# Reading an antibody interface on an acetyltransferase domain protein

The surface covered by this antibody combines helices, strands and a loop rich in charged side chains, with aromatic and aliphatic residues between them. It belongs to an N-acetyltransferase domain-containing protein from Actinocatenispora. Every structure and binding effect described here comes from computation, not experiment.

Target sequence: MNTIEVPEVRDAGAVARMHLRAWYETYDQDGSGVDAAWIAQNLGHLGTAAGIDGWAAEIAVARREPERVFCRIVRTITEVGATTDGATAIDAVTGAGTVRADGDAGGGAPVVGFLYGRRADTVTLGPMYLLAEAQGTGVADLLMGEFLGWAGAAPIRLWVSEFNTRAVRFYTRYGFVATGERELWRDRLRNVRMVRPAGG

Starting antibody Fv: VH: EVKLLESGGGLVQPGGSLKLSCAASGFIFGDAYMNWVRQAPGKGLEWIGEINPPFGLLNYTPSLKDKFIISRDNAKNTLYLQMIKVRSEDTALYYCVRGKSSAEPFESWGQGTLVTVSA VL: QAVVTQESALTTSPGETVTLTCRSSTGAITEEKHVNWVQEKPDHLFTGLIGGTSKRFPGVPARFSGSLIGDKAALTITGAQTEDEAIYFCALRGENGYVFGGGTKLTVL

Structure prediction before any mutation:
Amino acid sequence: MNTIEVPEVRDAGAVARMHLRAWYETYDQDGSGVDAAWIAQNLGHLGTAAGIDGWAAEIAVARREPERVFCRIVRTITEVGATTDGATAIDAVTGAGTVRADGDAGGGAPVVGFLYGRRADTVTLGPMYLLAEAQGTGVADLLMGEFLGWAGAAPIRLWVSEFNTRAVRFYTRYGFVATGERELWRDRLRNVRMVRPAGG
Amino acid sequence: EVKLLESGGGLVQPGGSLKLSCAASGFIFGDAYMNWVRQAPGKGLEWIGEINPPFGLLNYTPSLKDKFIISRDNAKNTLYLQMIKVRSEDTALYYCVRGKSSAEPFESWGQGTLVTVSA
Amino acid sequence: QAVVTQESALTTSPGETVTLTCRSSTGAITEEKHVNWVQEKPDHLFTGLIGGTSKRFPGVPARFSGSLIGDKAALTITGAQTEDEAIYFCALRGENGYVFGGGTKLTVL
Repeated sequence: MNTIEVPEVRDAGAVARMHLRAWYETYDQDGSGVDAAWIAQNLGHLGTAAGIDGWAAEIAVARREPERVFCRIVRTITEVGATTDGATAIDAVTGAGTVRADGDAGGGAPVVGFLYGRRADTVTLGPMYLLAEAQGTGVADLLMGEFLGWAGAAPIRLWVSEFNTRAVRFYTRYGFVATGERELWRDRLRNVRMVRPAGG
Repeated sequence: EVKLLESGGGLVQPGGSLKLSCAASGFIFGDAYMNWVRQAPGKGLEWIGEINPPFGLLNYTPSLKDKFIISRDNAKNTLYLQMIKVRSEDTALYYCVRGKSSAEPFESWGQGTLVTVSA
Repeated sequence: QAVVTQESALTTSPGETVTLTCRSSTGAITEEKHVNWVQEKPDHLFTGLIGGTSKRFPGVPARFSGSLIGDKAALTITGAQTEDEAIYFCALRGENGYVFGGGTKLTVL
């Protein structure tokens, strides 16, 4: 069972570790243009105090200014004592092998996904990540529904990796269209721009 | 109008530490691609690193990675550079630089703050 | 790591067209290197001119243009003015972030 909620600042550590794990799950594979060593160099700070502080700051803004920053996390609860057993994505990221859930006391069930968005000159969707165990469960559609409700009639922009054809198909179902704009993020990761027109 | 004001520079002994600040206004700070750049006396520009939205994604010049810590406080519209175990070659003007994207990072510059490392 | 090379100095006159170049030790400069051009005026006054190879920042005069010419990046000043006397830096995005060139001193006589 997956639940969607607005994170609390104390969730920053769990979300940051999940975010780093999602990079490995998504991009540490053939055809991405990057590998595990590159991910460690460029995103590894997410597993450190710096990454926790960055997430804590964004969560604080999302709670204080919800009209400007959208943030939702996904938690998973297995039907059989999942929160007490610690069989979670957090355990995999830490590499401890025998890690209990005590590192997130009071934080609840493991974080397995998130959707972040921002309203500035325009509405921006992203980043959005789900760990493998949350994919194909319908939770991505629930997250998108909440985001579209928050965005209203505004046009929405995002960057998505060209490699990630699953994500591209997902956004296409919700009316996003490739613009032809491209970037090479940190000289390695090929991204394409997609836009959802005003009014949907 | 974009304004960037660096502070916290000064005289520091080798092996010491120093934390620079950059107060920002005139734009939405949380959306900005922020950089530190330095210029040693009589030298060109050296990119130190970036901290980019969202979540403060970091990147550094590899040789500086363990010497400098970039951070930001979006609630205070402030960018920081923590310098540790400074050496004489770290003497420079340090600039806070704001951009709109990772491809366009050097649009707006502060006036710089001088760090002098002297025994 | 790439070495980014620029002319050390160039001289032009008011009204003339001048082109400053930027080259990389790693090969031809492509759009994906995200060339930036930055102007330094006296007392360390820095202003961004160009990002993304050819995109002028807001408020930058139209006489400044960025392009790729052969293997190099170029900053062209069409109809140079006396206030364009400055040092011009290019920067390229590599695997390990941005690398600046050594700068070109432009004199306008």

Numbering runs sequentially along each chain. Antibody residues are marked heavy or light, and all others belong to the target.

At the start, heavy F55 rests against H19, W55, E58, Y116 and P127. Heavy E50 forms a salt bridge with R186, and light K33 forms one with D187. Each mutant is built from the current lead, the best design up to that point, and compared with it.

## The loops facing target E183 to D187

What does heavy N52Y do in CDR-H2?

The modelled interaction gets weaker. Heavy N52 has no steady contact with the target, and with tyrosine there the antibody cannot be placed reliably. A large ring may not fit at this point in the loop, though no contacts are available to confirm that. The mutation is dropped.

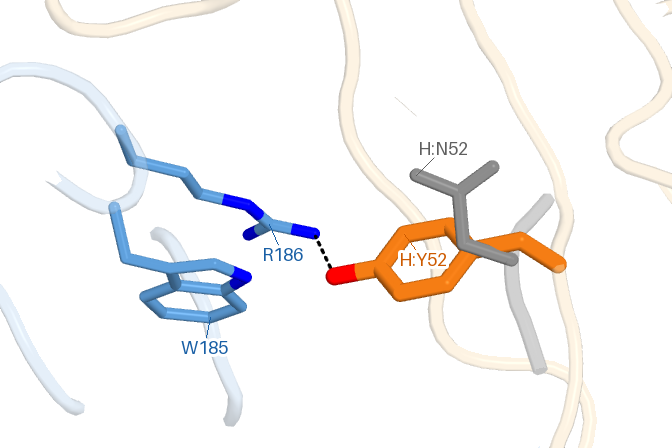
Heavy N52Y near target W185 and R186, with the old side chain gray, the new one orange and target residues blue. These views use one predicted model apiece and draw its polar contacts as dashes; the description keeps to bonds found in a majority of the models.

How does heavy A103I, in CDR-H3, compare?

This mutant is more likely to bind, by the model. The alanine makes no lasting contact, and the larger isoleucine only grazes E183. Elsewhere, heavy P54 gains packing against E58, light E95 packs against R188, and heavy K65 in the framework forms a hydrogen bond to the Q41 backbone. The benefit may therefore come from how the whole antibody settles. Heavy A103I is carried forward.

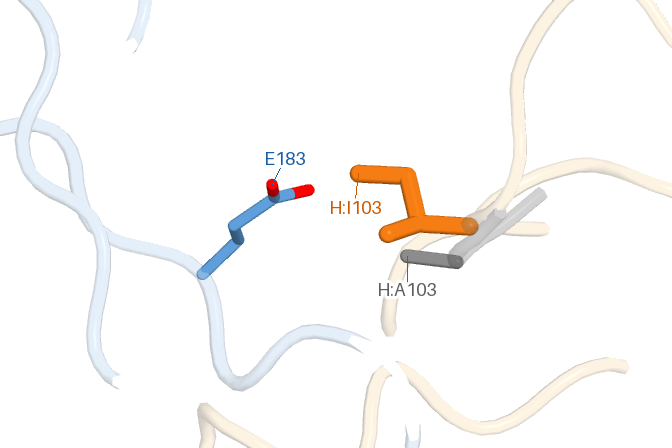
Heavy A103I beside target E183.

What follows from light R93N in CDR-L3?

The modelled interaction becomes much stronger. Light R93 lies against R186, putting positive charge next to positive charge. The neutral asparagine just brushes R186 and D187, so relief of repulsion is the likely explanation.

Light E32 also gains a backbone-to-backbone hydrogen bond with L184, and light H34 bonds to the R182 backbone. These gains come despite lost contacts between heavy L57 and H45, light E95 and R188, and light N96 and Q41. The current lead now carries heavy A103I and light R93N.

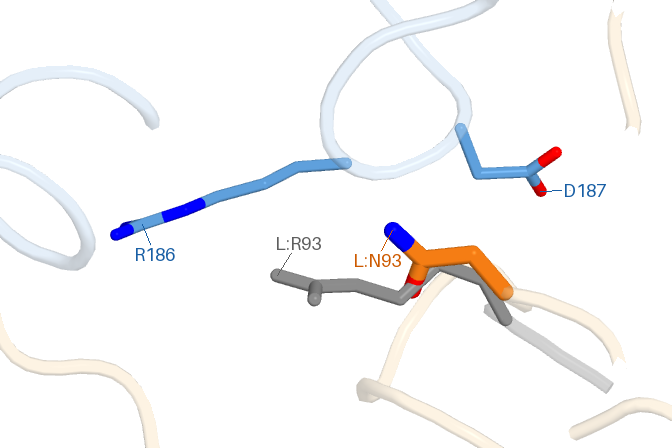
Light R93N with target R186 and D187.

## The H45 helix and the R182 to D187 stretch

What is the effect of heavy L57A in CDR-H2?

Binding becomes far less likely, by the model. In the current lead, heavy L57 packs against L46, a natural pairing of nonpolar side chains. Alanine gives this up and scarcely reaches H45. Neighbouring heavy L58 loses its packing and backbone hydrogen bond with H45, and heavy K65 loses its bond to Q41.

A new salt bridge from light K55 to E181 does not compensate. The leucine, which stays, seems to help seat the loop on this helix.

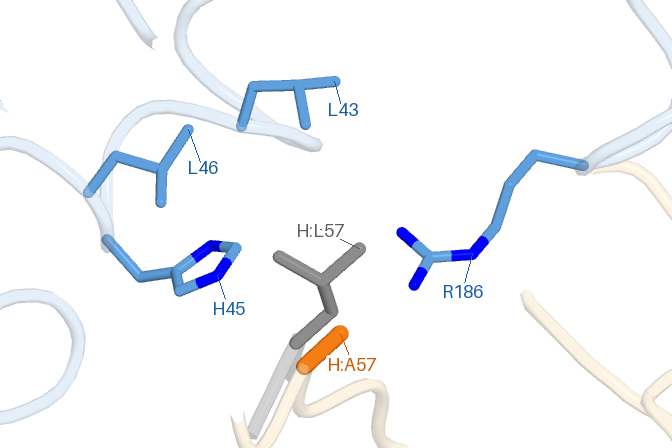
Heavy L57A among target L43, H45, L46 and R186.

How does light G94N fare in CDR-L3?

It makes the modelled interaction much weaker. Glycine and asparagine both make only glancing contact with R186 and D187, so the differences lie elsewhere. Light E32 loses its packing on E183 and its backbone bond with L184, and heavy L57 leaves L46, although heavy F55 gains a backbone hydrogen bond to E58. Glycine may allow a loop shape or close fit that a side chain disturbs, and it is retained.

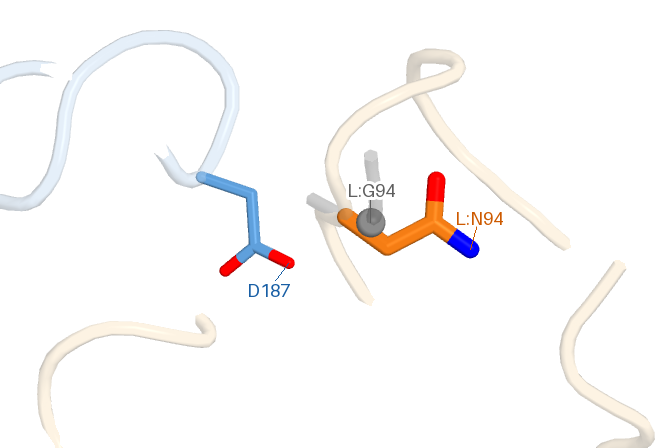
Light G94N next to target D187.

What happens with light E32H in CDR-L1?

The mutant is much less likely to bind, by the model. Light E32 lies along R182, E183 and L184, with its backbone hydrogen-bonded to that of L184. Histidine keeps only the packing against L184, and light H34 loses its bond to the R182 backbone. A side-chain swap can thus cost backbone bonds, perhaps because the ring lies differently along the strand. The lead is unchanged.

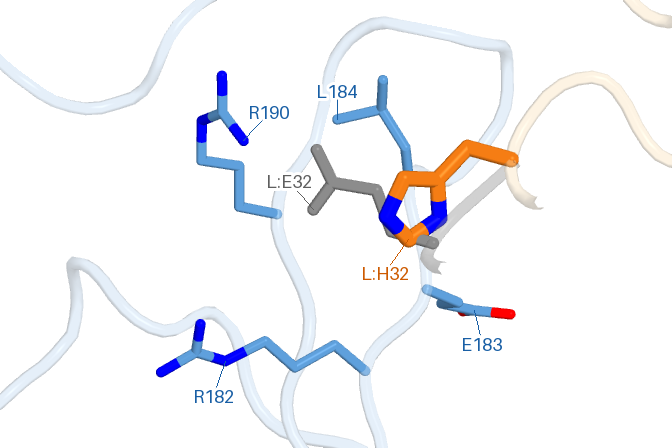
Light E32H with target R182, E183, L184 and R190.

And light E32S, at the same position?

Here too the modelled interaction weakens sharply. No dependable placement of the antibody emerges, so the serine's contacts are unknown. Since both a ring and a small polar group fall short, glutamate's reach, flexibility or charge probably matters, though these mutants cannot separate those properties. Light E32 stays.

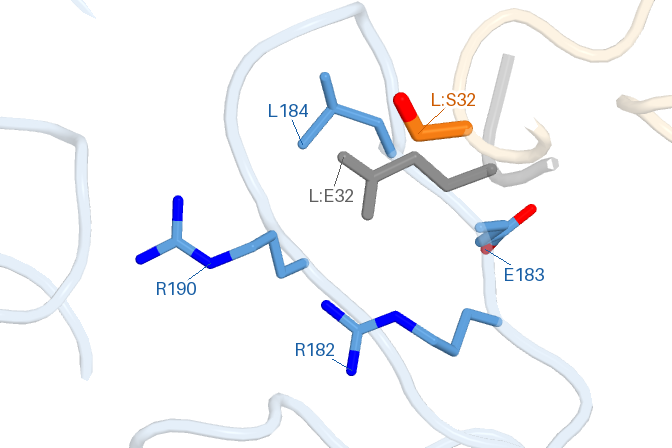
Light E32S overlaid on the current lead's pose, with target R182, E183, L184 and R190.

Where does heavy N59I, in CDR-H2, leave the design?

The model makes it far less likely to bind. Isoleucine packs against R186 just as asparagine does. Heavy L57 regains contact with H45, while heavy K65 loses its hydrogen bond to Q41. These small shifts do not readily explain so large a drop, but a branched, nonpolar group may sit poorly beside the charged arginine. The mutation is not kept.

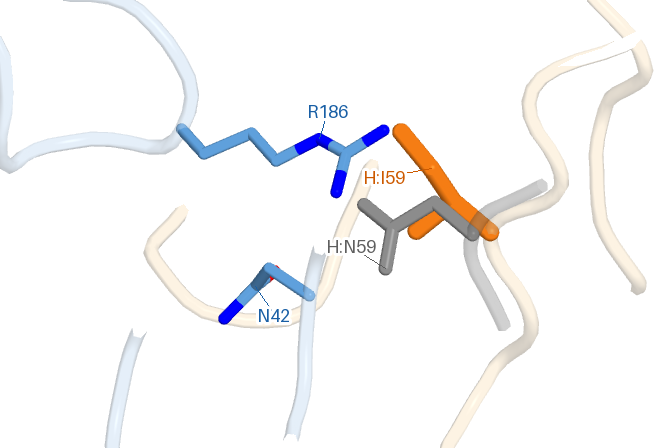
Heavy N59I near target N42 and R186.

What comes of heavy L57F, back in CDR-H2?

The modelled interaction is weaker. Phenylalanine reaches H19, L43 and H45 as well as the leucine's partner, L46. However, heavy E50 loses its salt bridge with R186, heavy L58 loses its hold on H45, and light E95 comes close to the like-charged D187.

Taken with the alanine mutant, this suggests that the site suits a medium-sized nonpolar residue, with extra bulk displacing useful neighbours. Leucine remains.

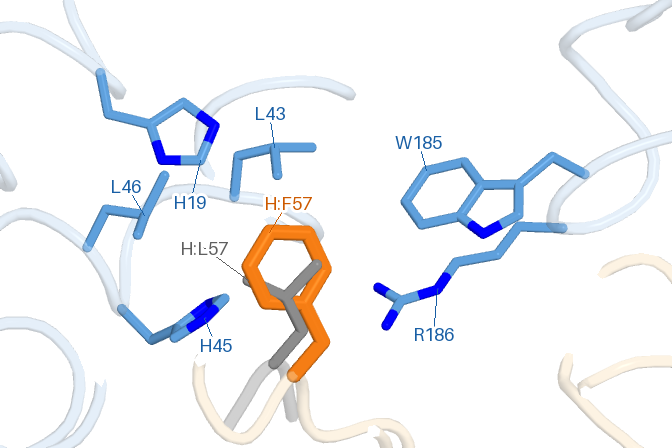
Heavy L57F among target H19, L43, H45, L46, W185 and R186.

How does the design respond to light K33N in CDR-L1?

Its modelled interaction gets far weaker. Light K33 forms a salt bridge with D187, which the shorter, uncharged asparagine cannot reproduce. The mutant has no trustworthy pose to inspect, but losing that charge pair is a plausible cause. The lysine is kept.

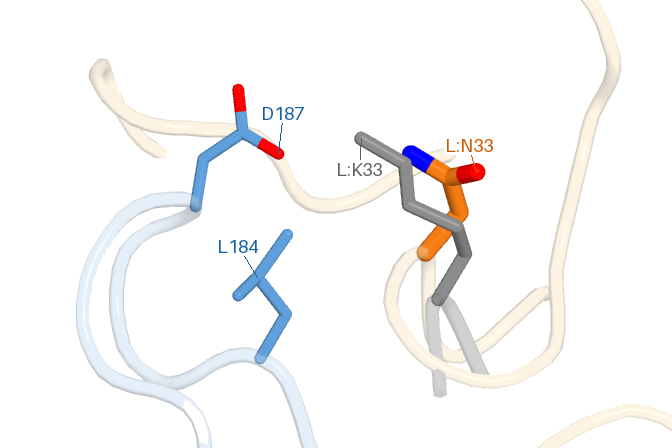
Light K33N overlaid on the current lead's pose, with target L184 and D187.

What about heavy N59G in CDR-H2?

The modelled interaction is essentially unchanged. Glycine retains only a faint contact with R186, and heavy I28 loses its packing against R68. The asparagine's own packing therefore seems dispensable, which suggests that isoleucine introduces a problem instead of removing something essential. With no clear gain, the lead keeps heavy N59.

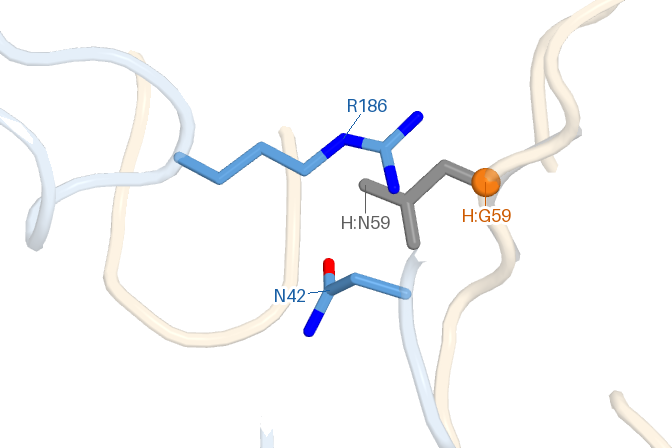
Heavy N59G near target N42 and R186.

## Around target E58, Y116 and R68

What does heavy P54V do in CDR-H2?

It leaves the antibody much less likely to bind, by the model. Heavy P54 packs against E58 and Y116, while the valine mutant yields no reliable pose. Valine is similar in size but lacks proline's backbone constraint, which may help position neighbouring heavy F55. The mutation is set aside.

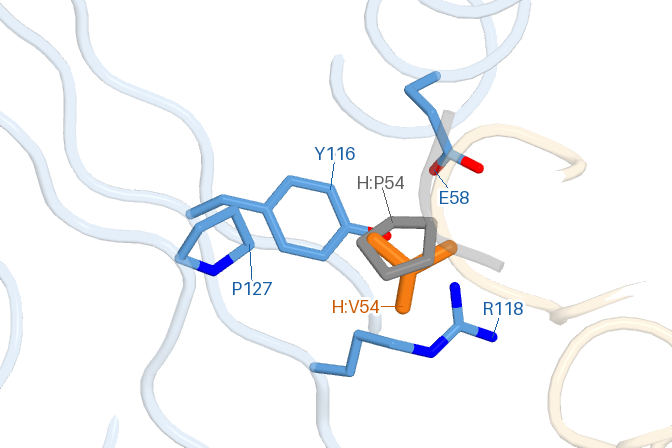
Heavy P54V with target E58, Y116, R118 and P127.

How does heavy D31I play out in CDR-H1?

The modelled interaction is greatly weakened. Heavy D31, paired with R118 in the starting design, forms a salt bridge with R68 in the current lead. Isoleucine instead packs against A50, D53 and G54, and the antibody shifts. The contacts of heavy E50 with R186, heavy P54 with E58 and heavy L57 with L46 are lost. The aspartate's charge probably helps set the antibody's orientation, and it stays.

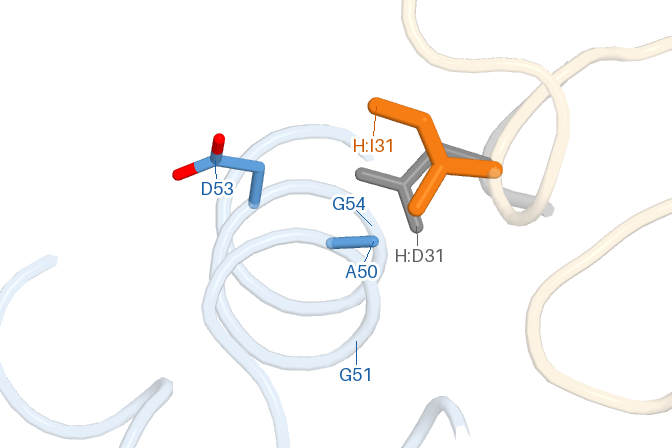
Heavy D31I with target A50, G51, D53 and G54, the earlier binder overlaid on the new pose.

What is the result of heavy P54H in CDR-H2?

By the model, binding is far less likely. As with valine, the antibody cannot be placed with confidence, so nothing shows whether histidine could replace the packing against E58 and Y116. The shared result points to proline's compact, rigid ring as the useful feature. Heavy P54 is retained.

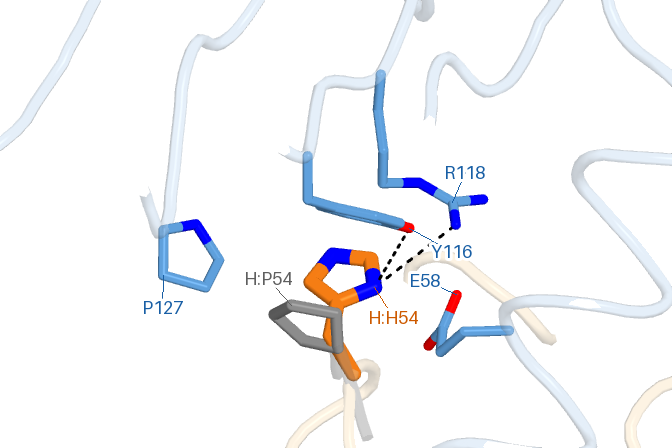
Heavy P54H with target E58, Y116, R118 and P127.

## What this surface asks of a binder

The best design carries heavy A103I and light R93N. It has a confidently predicted interface and a much stronger modelled interaction than the starting antibody.

Final antibody Fv: VH: EVKLLESGGGLVQPGGSLKLSCAASGFIFGDAYMNWVRQAPGKGLEWIGEINPPFGLLNYTPSLKDKFIISRDNAKNTLYLQMIKVRSEDTALYYCVRGKSSIEPFESWGQGTLVTVSA VL: QAVVTQESALTTSPGETVTLTCRSSTGAITEEKHVNWVQEKPDHLFTGLIGGTSKRFPGVPARFSGSLIGDKAALTITGAQTEDEAIYFCALNGENGYVFGGGTKLTVL

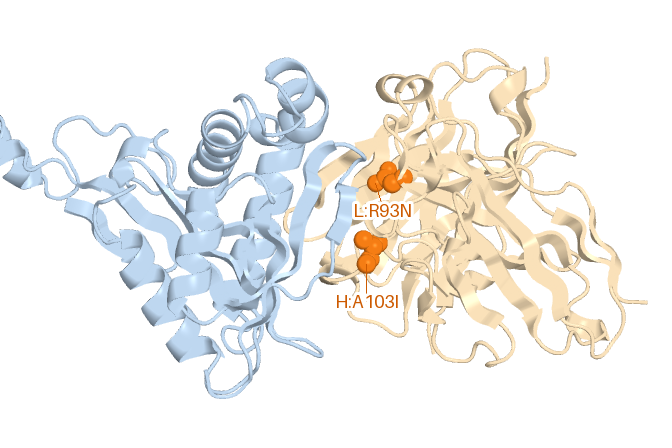
The whole final complex, with the target pale blue, the binder pale orange and side chains that differ from the start shown as orange spheres.

The predictions favor complementary charges: acidic heavy D31 and E50 opposite R68 and R186, and basic light K33 opposite D187. They favor neutral asparagine over arginine at light 93, beside R186. Along R182 to L184, they favor glutamate at light 32, with backbone bonding supported by light H34, along with glycine at light 94 and isoleucine over alanine at heavy 103.

In CDR-H2, they favor proline at heavy 54 against E58 and Y116, and leucine at heavy 57 against L46. Aromatic heavy F55 makes broad contact between them, though no mutant tests it. Heavy 59 tolerates asparagine or glycine.

The changes to avoid, by the model, are tyrosine at heavy 52, isoleucine at heavy 59, loss of the charges at heavy 31 or light 33, and added packing that costs established salt bridges or backbone hydrogen bonds.